# Designing a minibinder for 50S ribosomal protein L7

The target is 50S ribosomal protein L7 from Acholeplasmataceae.

Target sequence: MKRLKDTCSPLNLGLAYRAKKLVHGTENSLTAIKSKQATLVIIAADASANTIKKITDKAQFYQIDYLIGFETKILSKAIGKSNIKVVSLLDEGFKKMFI

Starting binder: SALFEIYIPNDSDRESPQGNKASARGDEEAERKFREALSEIKNEDAKKALRIIFEKAREEAREKGETYLLSIIIDDKGQALISQRRVRPRLRSQ

All structures and binding outcomes here are computed predictions, not laboratory measurements.

## Ile73 to Gln, Leu81 to Asp

Problem: Each candidate mutates the parent, the best binder so far. Binder Ile73, on strand 2, touches target Leu4, while Leu81, on strand 3, contacts target Leu4, Cys8, Leu67, Gly69 and Phe70. What happens when both turn polar?

Solution: The modelled interface deteriorates sharply, and no reliable pose emerges. Burying aspartate's charge in a hydrophobic patch is probably costly.

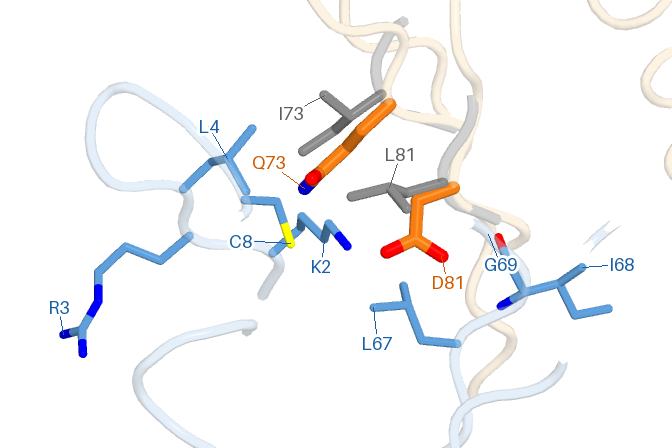
Leu81 to Asp and Ile73 to Gln, overlaid on the parent's pose near target Leu4 and Leu67, with old side chains gray, new ones orange and target residues blue. Each close-up shows one of several predicted models, with close polar atoms joined by dashes; the discussion ignores those that don't recur across predictions.

## Ile82 to Thr, Gln84 to Glu

Problem: On strand 3, binder Ile82 pairs its backbone with target Ile68, and Gln84 hydrogen-bonds to and rests against target Tyr66. How do more polar replacements fare?

Solution: This candidate underperforms heavily in silico, with no dependable placement. Either mutation may unsettle the strand's pairing with the target.

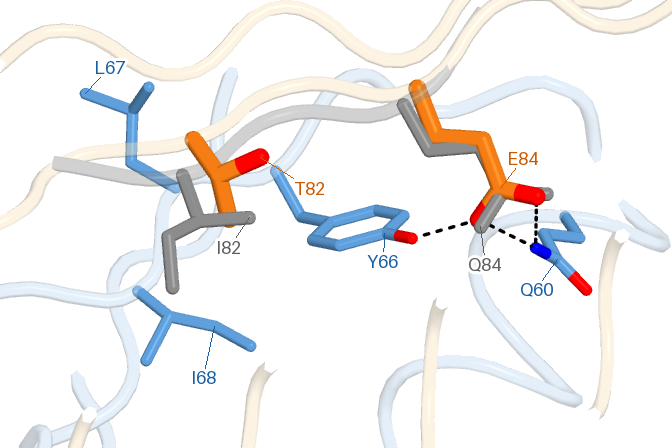
Gln84 to Glu and Ile82 to Thr beside target Tyr66 and Ile68.

## Gly26 to Tyr, Lys56 to Gly

Problem: Binder Gly26, in helix 1, has no lasting target contact. Lys56, in helix 2, salt-bridges target Asp57 and hydrogen-bonds to target Thr56 and Gln60. What follows from adding one side chain and removing another?

Solution: The modelled interface deteriorates. The pose shifts, Tyr26 finds no steady partner, and Gly56 only grazes target Gln60. Losing the salt bridge likely hurts, and glycine can loosen a helix.

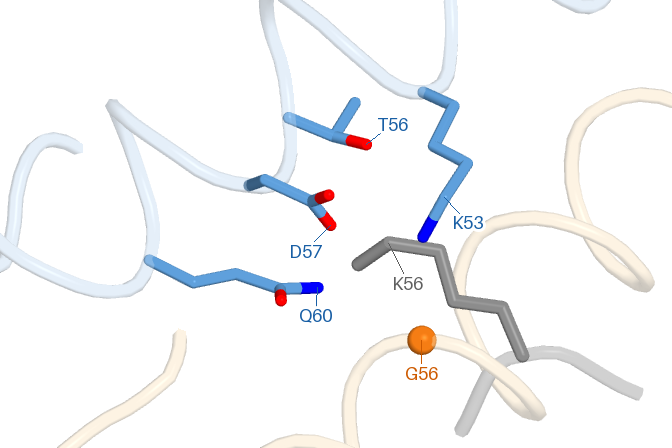
Lys56 to Gly near target Thr56, Asp57 and Gln60.

## Leu81 to Tyr, Ile82 to Lys

Problem: Binder Leu81 occupies the target's hydrophobic patch, and Ile82 pairs with target Ile68. How do a ring and a charge fare here?

Solution: The candidate underperforms severely in silico, and its placement is uncertain. Tyrosine may crowd the patch, or lysine may disturb the strand.

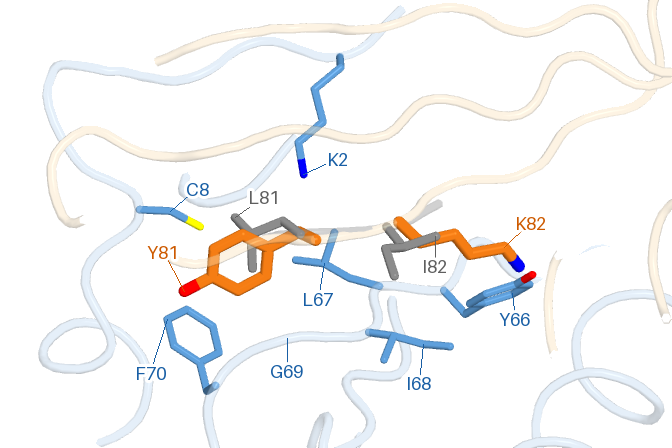
Leu81 to Tyr and Ile82 to Lys, overlaid on the parent's pose near target Ile68 and Phe70.

## Lys64 to Arg, Glu66 to Arg

Problem: Neither binder Lys64, in helix 2, nor Glu66, in the following loop, touches the target consistently. What do arginines change?

Solution: The modelled interface improves, making this the parent. Arg64 lies against target Phe61, while Arg66 contacts target Gln63 and hydrogen-bonds to target Gln60's backbone. Arginine's reach and flat, hydrogen-donating tip plausibly extend the interface. Binder Gln84 also gains backbone pairing with target Tyr66.

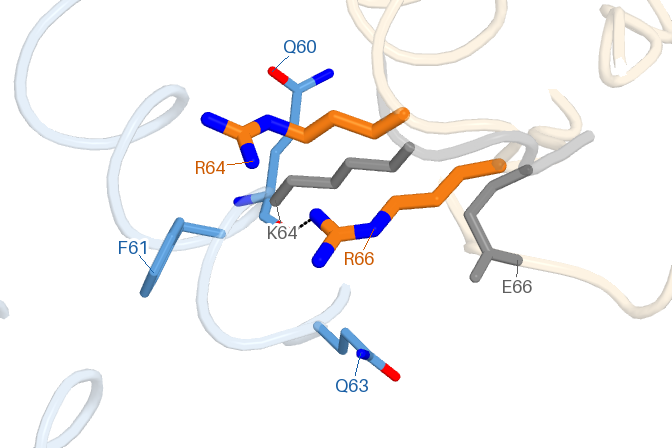
Glu66 to Arg and Lys64 to Arg near target Gln60, Phe61 and Gln63, with the old binder overlaid.

## Ile82 to Leu, Ser83 to Ile

Problem: Binder Ile82 pairs with target Ile68, and neighboring Ser83 brushes target Tyr66, Leu67 and Ile99. How does a hydrophobic pair perform?

Solution: It underperforms badly in silico, yielding no trustworthy pose. Leucine lacks isoleucine's strand-favoring branch near the backbone, which may matter, though Ile83 could also contribute.

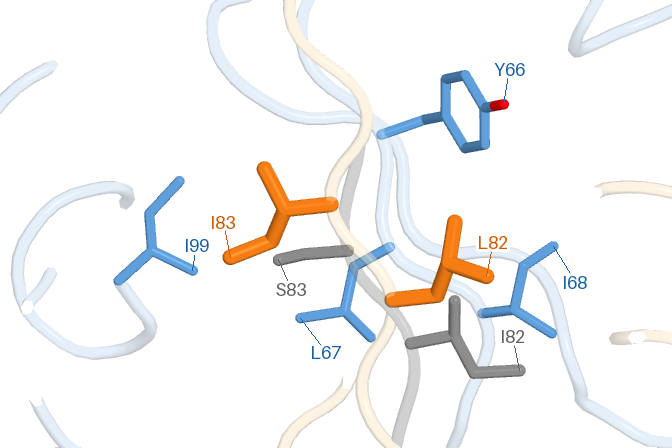
Ile82 to Leu and Ser83 to Ile beside target Leu67, Ile68 and Ile99.

## Ile73 to Gln, Leu81 to His

Problem: In this parent, binder Ile73 has no persistent contact, and Leu81 touches target Leu4, Gly69 and Phe70. What do glutamine and histidine bring?

Solution: The modelled interface deteriorates. Gln73 reaches target Leu4, but His81 contacts only target Cys8 and Gly69. A polar ring seems a poor match for this greasy surface.

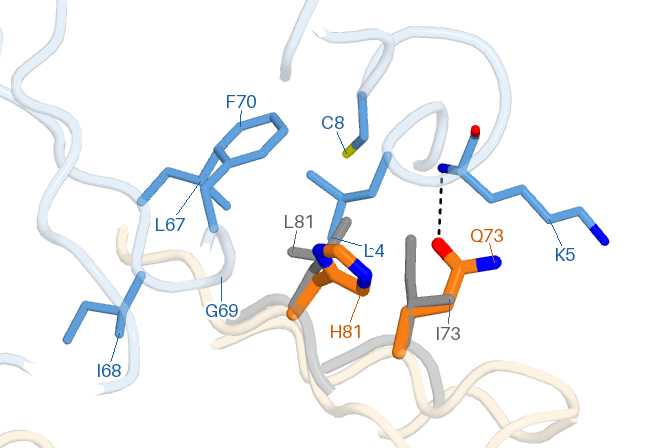
Leu81 to His and Ile73 to Gln near target Leu4, Cys8 and Phe70.

## Lys56 to Thr, Leu81 to Tyr

Problem: Binder Lys56 salt-bridges target Asp57, and Leu81 meets target Leu4, Gly69 and Phe70. What if the first shrinks and the second grows?

Solution: The candidate underperforms in silico. Thr56 hydrogen-bonds to target Lys53 instead, and Tyr81 trades target Leu4 for Cys8. Either lost contact could be responsible.

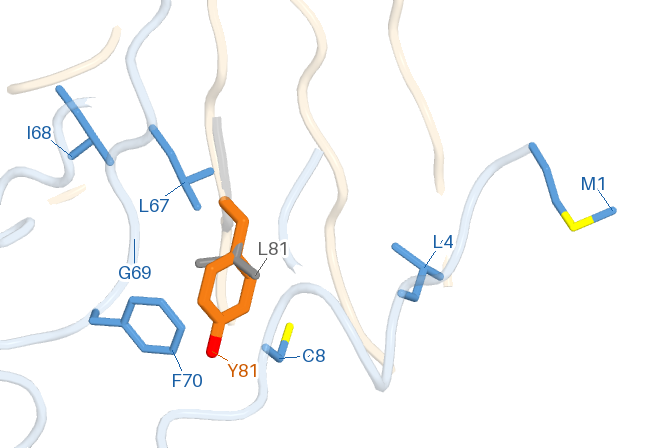
Leu81 to Tyr near target Leu4, Cys8 and Phe70.

## Lys56 to Ala, Ala80 to Arg

Problem: Binder Lys56 pairs with target Asp57, while Ala80, on strand 3, skims target Ile68 and Gly69. What does relocating the positive charge do?

Solution: The modelled interface deteriorates drastically, leaving no convincing pose. Alanine cannot form the salt bridge, and arginine may crowd the strand.

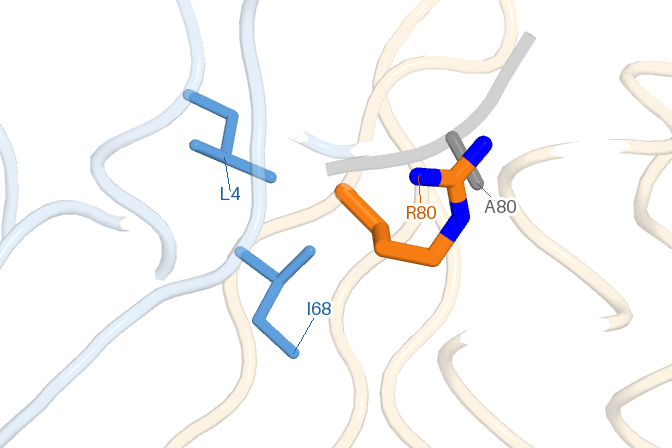
Ala80 to Arg near target Leu4 and Ile68.

## Ile73 to Asp, Gln84 to Lys

Problem: Binder Ile73 lacks a steady partner. Gln84 contacts and hydrogen-bonds to target Gln60 and Tyr66. How do charged replacements compare?

Solution: The candidate roughly matches the parent in silico and is not kept. In a shifted pose, Asp73 salt-bridges target Arg3 and bonds to target Leu4's backbone, while Lys84 only rests against target Gln60. Gains and losses apparently cancel.

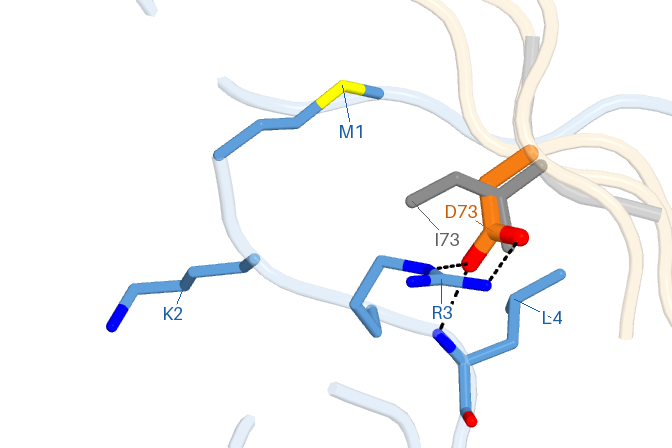
Ile73 to Asp near target Arg3 and Leu4, with the old binder overlaid.

## Leu3 to Asp, Lys48 to Arg

Problem: Binder Leu3, on strand 1, makes no regular contact, and Lys48, in helix 2, grazes target Ala49. Do these peripheral positions matter?

Solution: The candidate outperforms the parent in silico and replaces it. Arg48 hydrogen-bonds to target Ala47's backbone, and Asp3 brushes the oppositely charged target Arg3. Both may help.

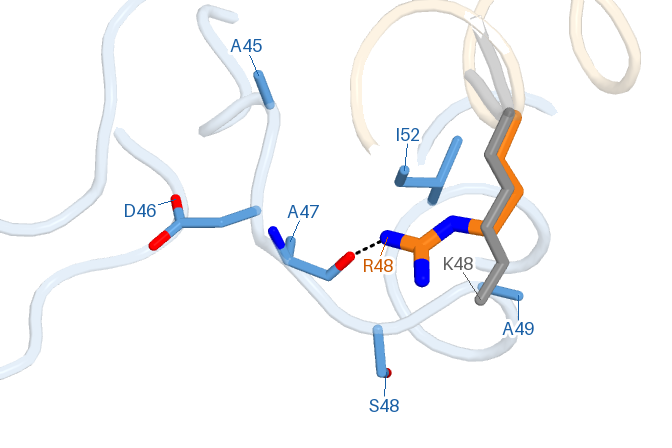
Lys48 to Arg near target Ala47 and Ala49.

## Glu60 to Asp, Gln84 to Val

Problem: Binder Glu60, in helix 2, touches target Gln60. Gln84 hydrogen-bonds to that same residue and pairs with target Tyr66. What do shorter side chains do?

Solution: The modelled interface improves, and both mutations carry forward. Asp60 still touches target Gln60. Val84 gives up the bond to it but keeps backbone pairing and packing with target Tyr66. Valine's preference for strands may help, though its effect is not isolated.

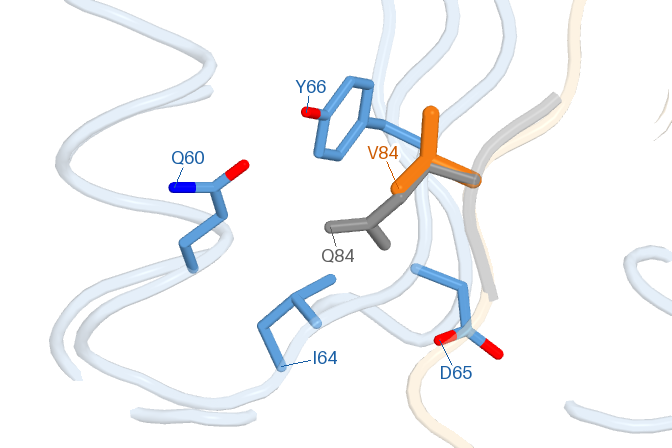
Gln84 to Val beside target Gln60 and Tyr66.

## Asp75 to Glu, Leu81 to Met

Problem: Binder Asp75, on strand 2, skims target Arg3, and Leu81 contacts target Leu4, Leu67, Gly69 and Phe70. What comes of conservative swaps?

Solution: The modelled interface holds about level, so the parent stays. Glu75 has no steady contact, and Met81 exchanges target Leu4 for Cys8. Flexible, nonpolar methionine appears to suit the patch.

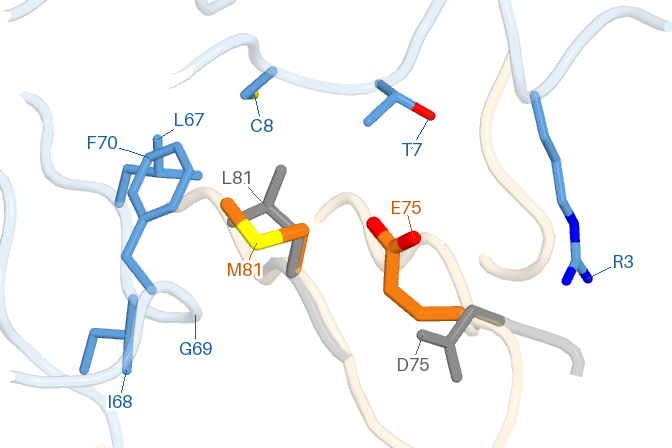
Leu81 to Met and Asp75 to Glu near target Arg3, Cys8 and Phe70.

## Asp11 to Glu, Ala46 to Leu

Problem: Neither binder Asp11, in a loop, nor Ala46, in helix 2, steadily touches the target. What happens when both grow?

Solution: The candidate underperforms greatly in silico. Glu11 remains unengaged, Leu46 grazes target Ala45 and Ile68, and several contacts with target Gln60 vanish. Leucine might displace the helix, but the contacts leave the cause unclear.

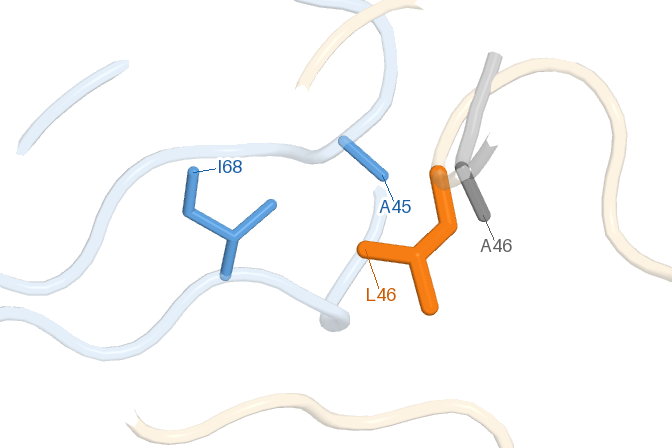
Ala46 to Leu near target Ala45 and Ile68.

## Ser83 to Leu, Arg86 to Pro

Problem: On strand 3, binder Ser83 brushes target Tyr66, Leu67 and Ile99, while Arg86 hydrogen-bonds to target Gln63 and Asp65. How do nonpolar replacements fare?

Solution: The modelled interface is essentially no better or worse, and the parent remains. Leu83 nestles against target Leu4, Leu67 and Ile99, while Pro86 touches target Gln63 without either hydrogen bond. Added packing may offset the lost bonds.

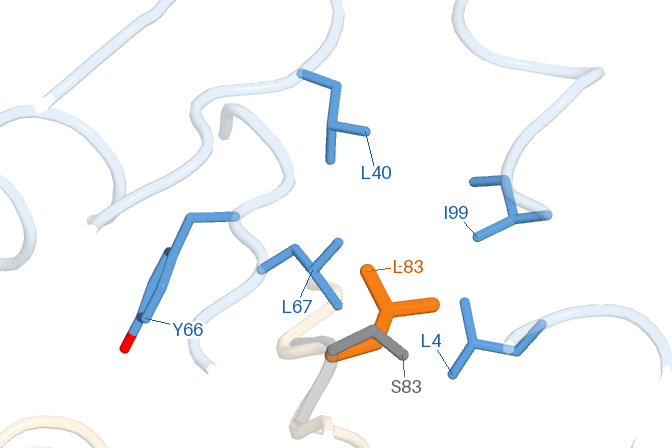
Ser83 to Leu near target Leu4, Leu67 and Ile99.

## Ala57 to Leu, Ile82 to Leu

Problem: Binder Ala57, in helix 2, just reaches target Gln60, and Ile82 pairs with target Ile68. What do two leucines do?

Solution: The modelled interface deteriorates steeply. Leu57 meets target Gln60, and Leu82 keeps its backbone bond and packs against target Ile68. However, binder Ala49 and Lys56 lose contacts, suggesting that helix 2 sits less snugly.

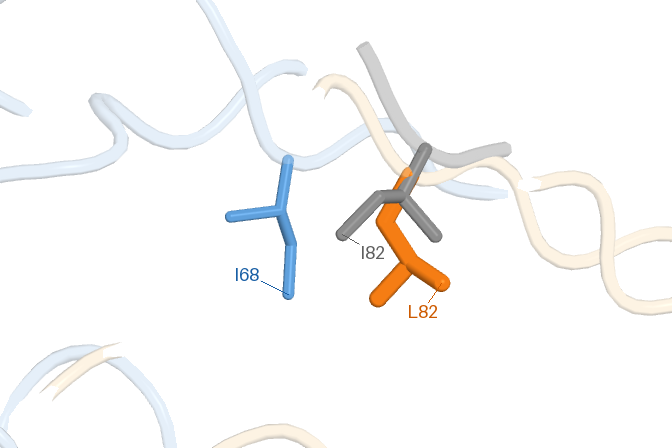
Ile82 to Leu beside target Ile68.

## Tyr68 to Thr, Arg86 to Lys

Problem: Binder Tyr68, on strand 2, leans on target Gln60, and Arg86 bonds to target Gln63 and Asp65. How do smaller relatives perform?

Solution: They underperform by a wide margin in silico. Thr68 loses contact, Lys86 merely skims target Asp65, and binder Arg66 loses its bonds to the target backbone. This end of the interface seems to loosen.

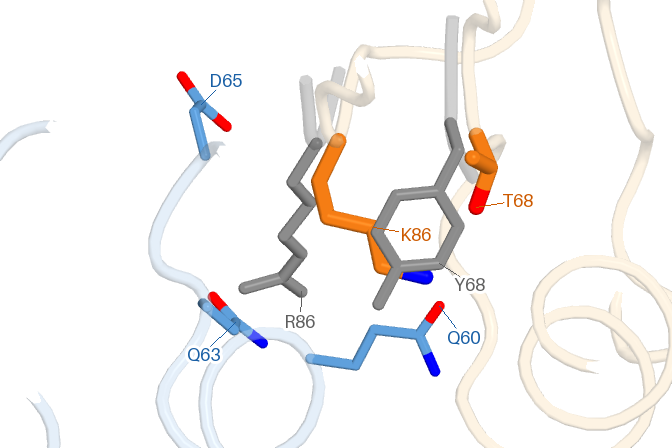
Arg86 to Lys and Tyr68 to Thr near target Gln60, Gln63 and Asp65.

## Lys56 to Asn, Tyr68 to Asn

Problem: Binder Lys56 contacts target Lys53, Asp57 and Gln60, and Tyr68 also touches target Gln60. What changes with asparagine at both?

Solution: The modelled interface deteriorates. Asn56 hydrogen-bonds to target Thr56 and Asp57 but cannot form a salt bridge, and Asn68 has no lasting contact. Lost charge and reach probably both count.

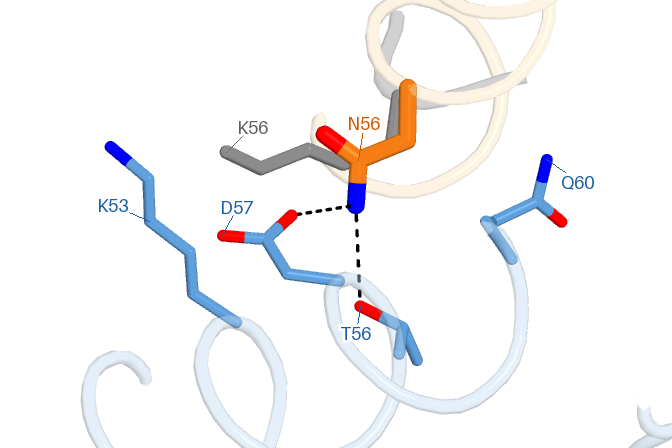
Lys56 to Asn near target Thr56 and Asp57.

## What this target wants from a binder

The best design carries Asp3, Arg48, Asp60, Arg64, Arg66 and Val84. It far outperforms the starting binder in silico, with a confidently predicted interface.

Final binder: SADFEIYIPNDSDRESPQGNKASARGDEEAERKFREALSEIKNEDAKRALRIIFEKAREDARERGRTYLLSIIIDDKGQALISVRRVRPRLRSQ

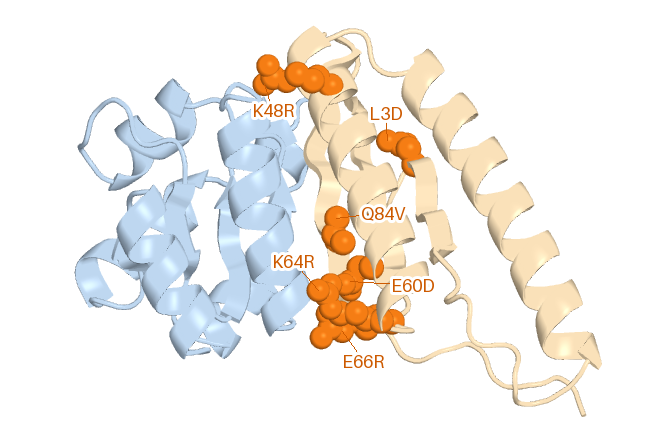
The final complex, with the target pale blue, the binder pale orange and mutated side chains as orange spheres.

The predictions favor a binder strand that pairs with target Ile68 and Tyr66 through Ile82 and Val84, with flexible, nonpolar leucine or methionine at 81 covering the patch around target Leu67 and Phe70. On binder helix 2, Ala49, Ile52 and Ile53 supply hydrophobic packing, and Lys56 offers a positive charge to target Asp57. At the edges, the models favor long side chains: binder Arg48 for target Ala47's backbone, and binder Arg64, Arg66 and Tyr68 for the stretch from target Gln60 to Gln63.

Because mutations come in pairs, individual effects remain inferences. Still, the predictions argue against replacing binder Ile82 or Lys56, putting charge or rings at 81, shortening Tyr68, or enlarging the alanines at 46, 57 and 80.